Target, an AAA ATPase central domain protein from Cyanophyceae: MKTVEQLRTRIRELSKQAVELRRKGSQVYETNQEQAKHFRQQAREAMKRCQVLIQELKRQQTHS

Starting design, an 82-residue minibinder: MSGREFLERLYESSPEFRENYDKSHMFDEDMINFLAWLADNFSNEDLAEIARAWAKAGGDDPGVRAATIFLRSFIAYREAQQ

Predicted starting complex, target first:
Amino acid sequence: MKTVEQLRTRIRELSKQAVELRRKGSQVYETNQEQAKHFRQQAREAMKRCQVLIQELKRQQTHS
Amino acid sequence: MSGREFLERLYESSPEFRENYDKSHMFDEDMINFLAWLADNFSNEDLAEIARAWAKAGGDDPGVRAATIFLRSFIAYREAQQ
Repeated sequence: MKTVEQLRTRIRELSKQAVELRRKGSQVYETNQEQAKHFRQQAREAMKRCQVLIQELKRQQTHS
Repeated sequence: MSGREFLERLYESSPEFRENYDKSHMFDEDMINFLAWLADNFSNEDLAEIARAWAKAGGDDPGVRAATIFLRSFIAYREAQQ
């Protein structure tokens, strides 16, 4: 069971991963479009996981 | 003001943000929605922690710099609303 602080830590980690993957995709955009597409998809998955965790965080903060 | 509206206005008002945004291939609709959503769902303290982590990890990457500028500018905007 994750605490509020554990959720916030995981959300920050996933946000960092998403931005790093987007950066990697940008860096290969003109030279390897297949790899750029792969990084973009991985970043999208990290963003979706981040959104799920923030929804959970908001639920926990609204329950006393 | 929503995070999406703020991002659009920041693009119009900040040359530093705009220059880094335009240099990067990072800012498609998915990334813009993600940034706006972070702004809409986190406190200034949380956004500052994320911005510090991005600034530390991002080096000279224009996309990461623009994303960091967005978060820090949004924090400053909300502080000014008080």

The site is a helical surface where a nonpolar patch (target Ile11, Met47, Cys50 and Ile54) lies among many basic side chains. Binder Phe34 and Trp37 on helix 3, with Phe42 in the following loop, cover this patch. Binder helix 4 runs along target Arg8, Arg12, Ser15, Lys16 and Val19, while binder loops reach target Arg22 and Arg23. All structures described here, and all gains, losses and neutral effects, are computational estimates rather than measurements. Each variant is made from, and compared with, the best design so far, called the incumbent.

The predicted binding outcome for M26Y/A57G, relative to the starting design, is a wash. In the binder loop, Tyr26 keeps the backbone hydrogen bond that methionine makes to target Arg22, but loses the packing against that residue and the bond to target Ser26. On helix 4, Ala57 rests against target Lys16, whereas Gly57 only grazes target Glu20. The lost contacts seem to matter little, unless the two mutations offset each other. The starting design remains the incumbent.

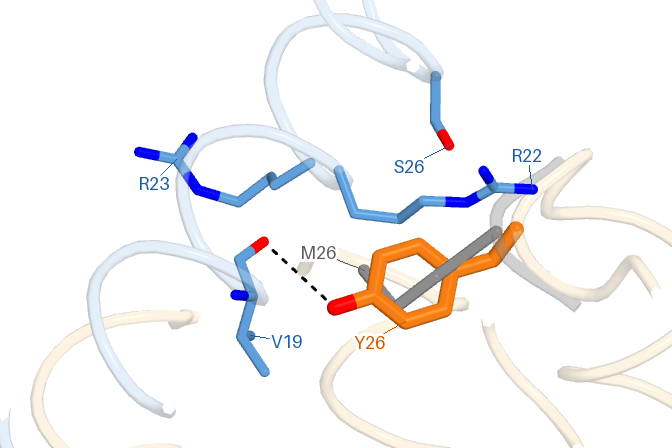
M26Y is shown with target Val19, Arg22, Arg23 and Ser26, with the old side chain in gray, the new one in orange and target residues in blue. Throughout, dashed lines are the polar contacts of just the one model drawn; a bond that most other predictions lack is treated as absent in the text.

E49L/G58F appears strongly beneficial to predicted binding. Both positions lie on binder helix 4. Leu49 gives up the glutamate's salt bridge to target Arg12 but still lies against that side chain. Gly58 has no stable contact, whereas Phe58 spreads across target Lys16, Val19, Glu20 and Arg23, and binder Trp54 also gains contact with Lys16. The new ring plausibly buries the valine and the aliphatic stems of its charged neighbors, although neither mutation is tested alone. Both are carried forward.

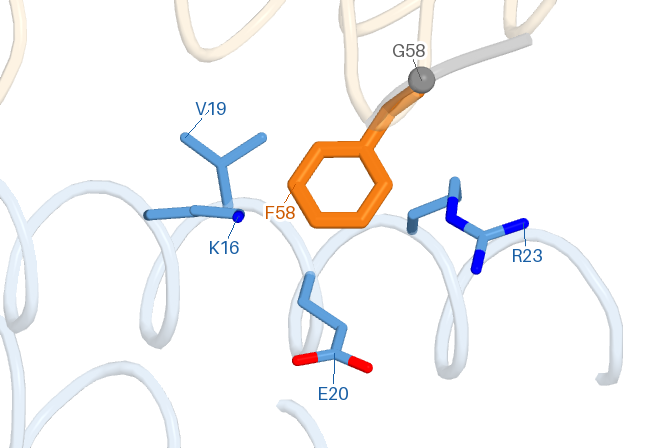
G58F is shown with target Lys16, Val19, Glu20 and Arg23.

The computed effect of M31E on binding is severely detrimental. Met31, on binder helix 3, leans against target Arg22. With glutamate there, the binder cannot be placed reliably on the target, so no new contacts can be described. One inference is that this position needs nonpolar packing, even beside an arginine.

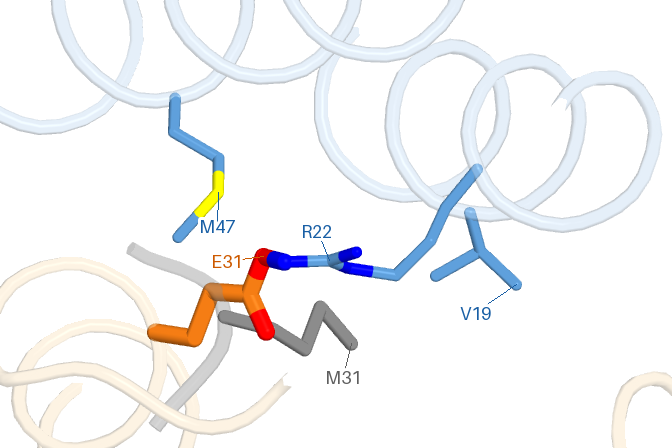
M31E is shown with target Val19, Arg22 and Met47.

Consider A53D. Relative to the incumbent, predicted affinity is raised. Ala53 on binder helix 4 makes no persistent contact, whereas Asp53 forms a salt bridge with target Arg12, which probably explains the gain. Binder Trp54 trades its contact with target Lys16 for a hydrogen bond to the backbone of target Ser15. Binder Arg52 now sits near the like charge of Arg12, apparently at a tolerable cost. A53D joins the incumbent.

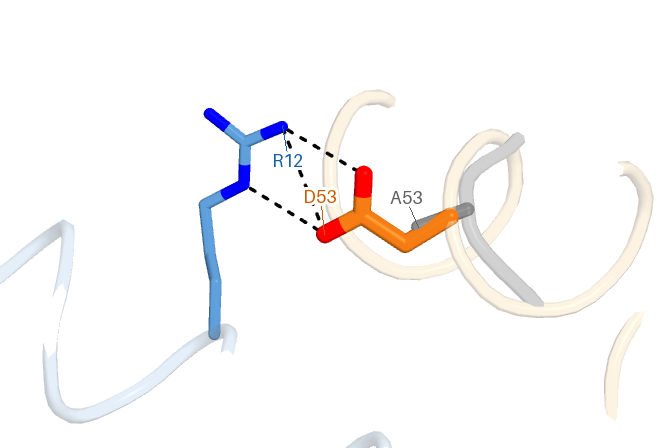
A53D is shown with target Arg12.

In the modelled complex, N41D/D53L is a strongly affinity-reducing change. On binder helix 3, Asp41 replaces the asparagine's hydrogen bond to target Lys58 with a salt bridge, and packs against that lysine and target Ile54. Leu53 loses the salt bridge to target Arg12 and settles against target Lys16. The lost pairing may outweigh the new one, but the two mutations cannot be separated here.

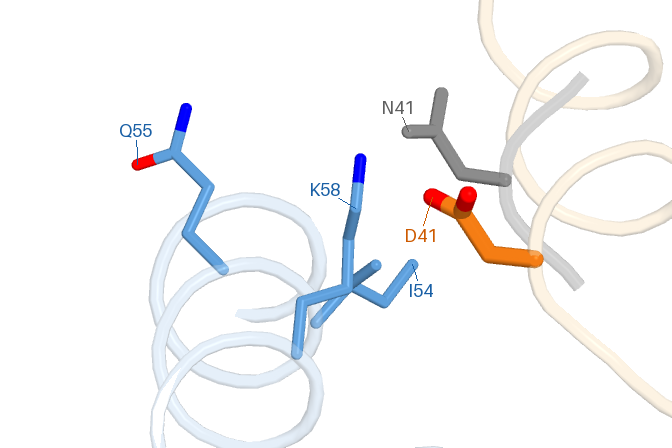
N41D is shown with target Ile54, Gln55 and Lys58.

The expected outcome of D53R/F58R is a large loss of binding. Binder Arg53 only skims target Arg12 and Glu13, and the aspartate's salt bridge is gone. Of the broad surface covered by binder Phe58, Arg58 retains only target Arg23, whose charge it shares. Repulsion from the basic site and lost aromatic packing probably both contribute, and a new salt bridge from binder Asp46 to target Arg12 does not compensate.

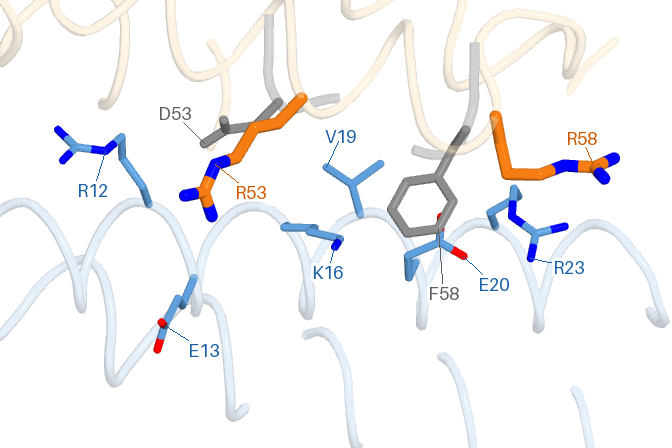
D53R/F58R is shown with target Arg12, Glu13, Lys16, Val19, Glu20 and Arg23.

The predicted binding outcome for V64R, with the incumbent as the point of comparison, is a large loss. Val64 on binder helix 5 sits against target Arg23 in the incumbent, and Arg64 hardly engages it. Binder His25 also loses its packing with target Ser26 and Tyr29, although binder Met31 and Trp54 gain contacts. A long, cationic side chain seems poorly suited to a position facing an arginine.

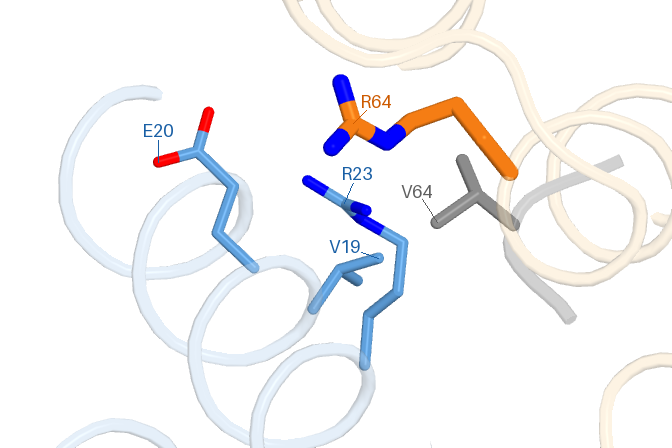
V64R is shown with target Val19, Glu20 and Arg23.

R52P appears detrimental to modelled binding. The mutation removes the binder's positive charge near target Arg12, and Pro52 makes no lasting contact of its own. However, neighboring Asp53 loses its salt bridge to Arg12, and binder Trp54 loses its hydrogen bond to target Ser15. Proline lacks the backbone amide hydrogen that a helix relies on, so it probably distorts helix 4.

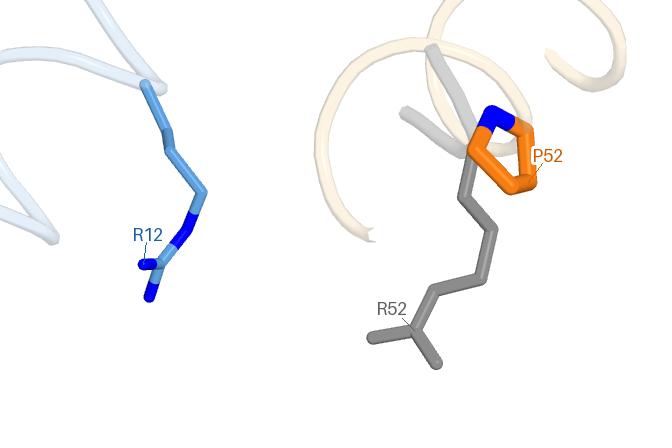
R52P is shown with target Arg12.

The computed effect of D28W on binding is strongly unfavorable. Asp28, in the binder loop before helix 3, forms a salt bridge with target Arg22. Trp28 instead lies across target Arg22, Tyr29 and Arg40, while binder Met31 loses contact with Arg22. Wider coverage seems a poor substitute for charge pairing at this basic spot.

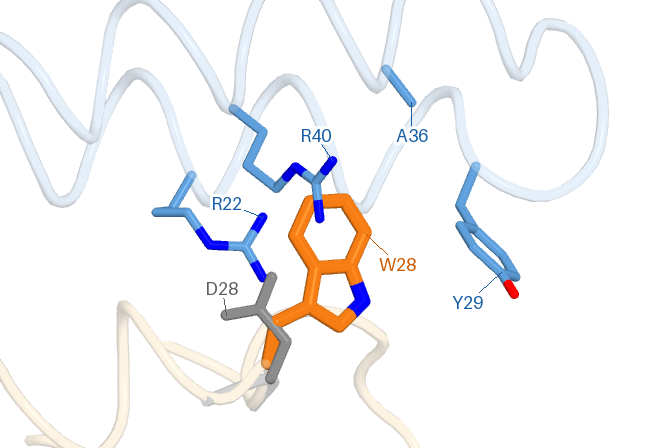
D28W is shown with target Arg22, Tyr29, Ala36 and Arg40.

Consider D53Q/V64S. Relative to the incumbent, predicted affinity is lowered. Binder Gln53 rests on target Lys16 and lacks the aspartate's salt bridge to target Arg12. Binder Ser64 merely brushes target Val19 and Arg23, where valine packs against the latter. The loss of charge, the loss of nonpolar bulk or both could be responsible.

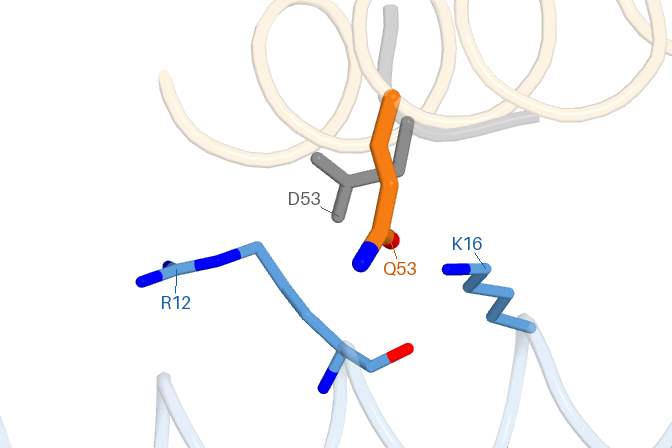
D53Q is shown with target Arg12 and Lys16.

For the binder in complex with the target, D61S/V64G is predicted to be an affinity-reducing change. Binder Asp61, in the loop before helix 5, and Val64 both lie against target Arg23. Ser61 keeps only a glancing contact, and Gly64 has no consistent one. Binder His25 also loses its packing with target Ser26 and Tyr29. Shortening both side chains probably leaves Arg23 less well covered.

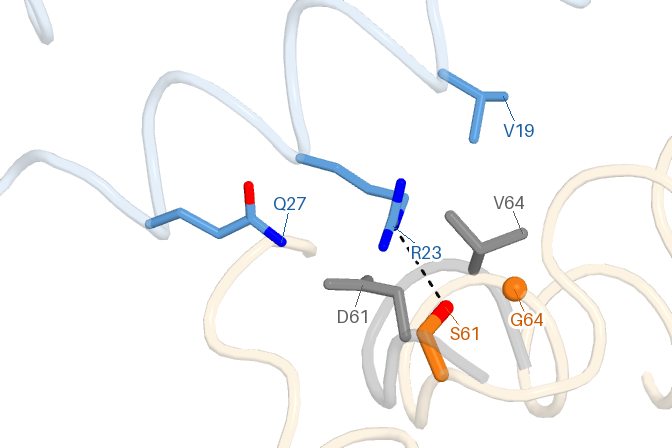
D61S/V64G is shown with target Val19, Arg23 and Gln27.

The modelled outcome of D61Q is a loss of binding. Like the aspartate, binder Gln61 packs against target Arg23, but hydrogen bonds from binder His25 to target Ser26 and from binder Trp54 to target Ser15 disappear. A negative charge near Arg23 may help even without a defined salt bridge, or aspartate may better support the loop's shape.

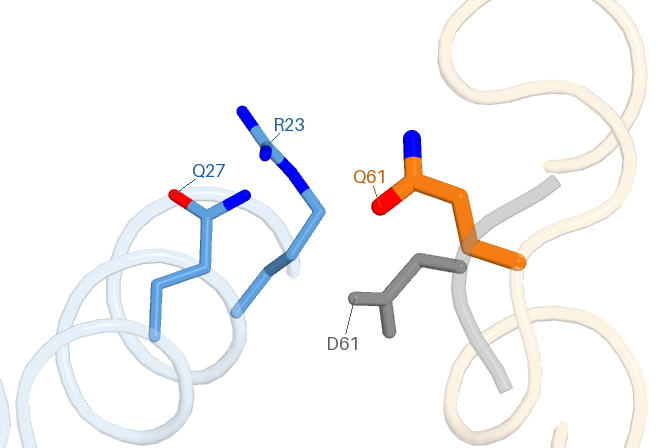
D61Q is shown with target Arg23 and Gln27.

The predicted binding outcome for F34Y/V64Y, set against the incumbent, is a large loss. Binder Phe34 nestles among target Ser15, Ala18, Met47 and Cys50, and binder Val64 meets target Arg23. The variant yields no dependable bound arrangement. A hydroxyl buried in a largely nonpolar pocket and crowding at position 64 are both plausible causes, but there are no contacts to distinguish them.

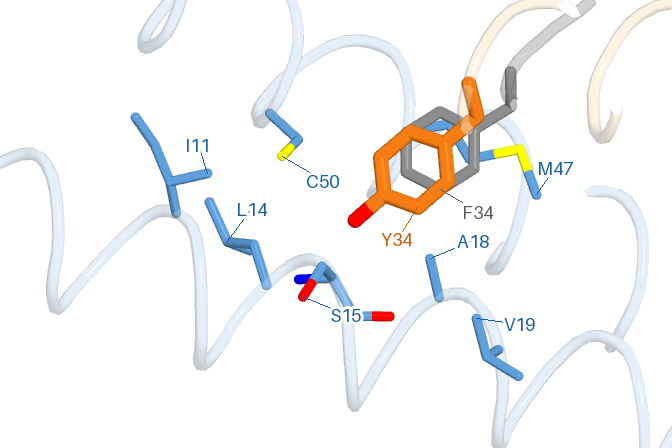
F34Y is shown with target Ile11, Leu14, Ser15, Ala18, Val19, Met47 and Cys50.

F42L appears highly beneficial to computed binding. In the binder loop between helices 3 and 4, Phe42 touches target Ile11 and Ile54, whereas Leu42 keeps only Ile54. Nearby, binder Glu45 gains a salt bridge with target Arg8, and binder Ile50 comes against target Ser15. The leucine's own contacts do not explain the gain, but its smaller size may let helix 4 seat more favorably. F42L is carried forward.

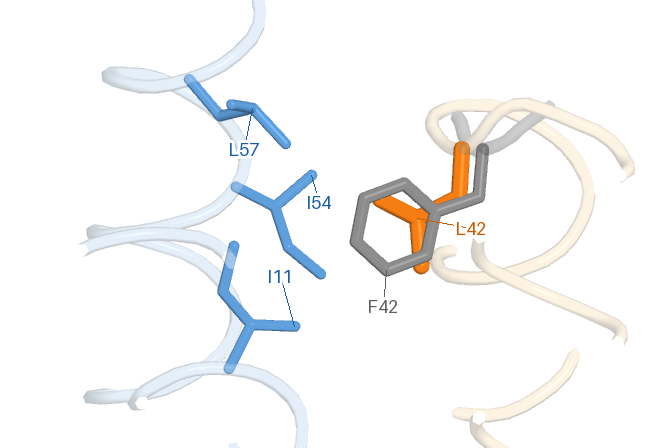
F42L is shown with target Ile11, Ile54 and Leu57.

The predicted effect of D61L on binding is detrimental. Binder Leu61 preserves the contact with target Arg23, but binder Phe58 loses its hold on that residue, and binder Met31 parts from target Arg22. As with glutamine, touching Arg23 seems insufficient, which again suggests a role for the aspartate's charge or its fit in the loop.

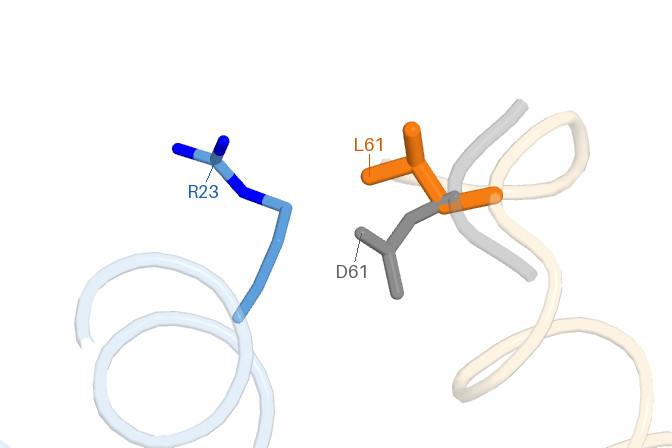
D61L is shown with target Arg23.

Consider M31N. Relative to the incumbent, expected affinity is lowered. Binder Asn31 still lies against target Arg22, as methionine does. Binder Phe34, however, loses contact with target Ala18, while binder His25 gains a hydrogen bond to target Glu30. Together with M31E, this suggests that a long, nonpolar side chain suits position 31 better than a polar one.

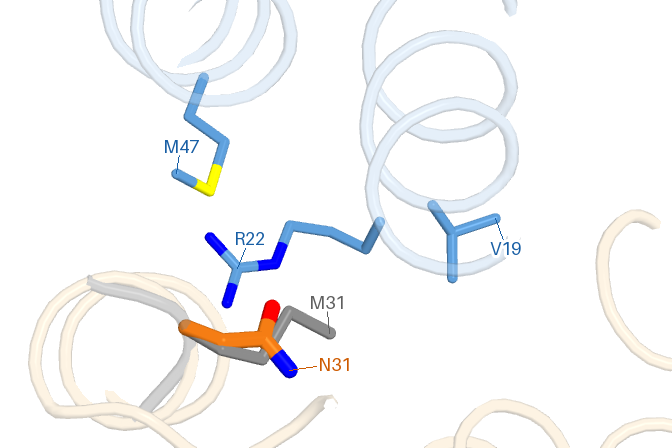
M31N is shown with target Val19, Arg22 and Met47.

The best design overall carries F42L/E49L/A53D/G58F and is predicted, with a confidently modelled interface, to bind far better than the starting design. Its sequence is: MSGREFLERLYESSPEFRENYDKSHMFDEDMINFLAWLADNLSNEDLALIARDWAKAFGDDPGVRAATIFLRSFIAYREAQQ

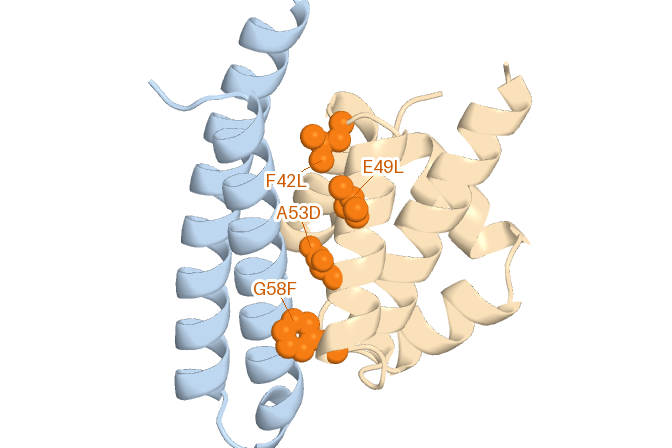
The whole final complex is shown with the target in pale blue, the binder in pale orange and the side chains that differ from the start as orange spheres.

Against this target, the predictions favor a nonpolar core flanked by acidic side chains that face the target's arginines. On binder helix 3, Phe34 fills the pocket by target Met47 and Cys50, Met31 lies along target Arg22, and Trp37 and Asn41 extend the interface toward target Gln51 and Lys58. Leucine is preferred to phenylalanine at binder position 42. On helix 4, Trp54 and Phe58 cover the surface around target Val19, with Phe58 and Leu49 supported only as a pair. Aspartate is favored at binder positions 28, 53 and 61, facing target Arg22, Arg12 and Arg23 respectively, while binder Glu45 and Asp46 pair with target Arg8. Valine remains the preferred residue at binder position 64, although it has no steady target contact in the final complex.

The predictions disfavor polar residues at binder position 31, proline within helix 4, added arginines facing the basic surface, and neutral replacements for those aspartates, even ones that touch more of the target. Tyrosine at position 34 or 64 and very small residues at 64 also warrant caution, although they are tested only alongside other mutations.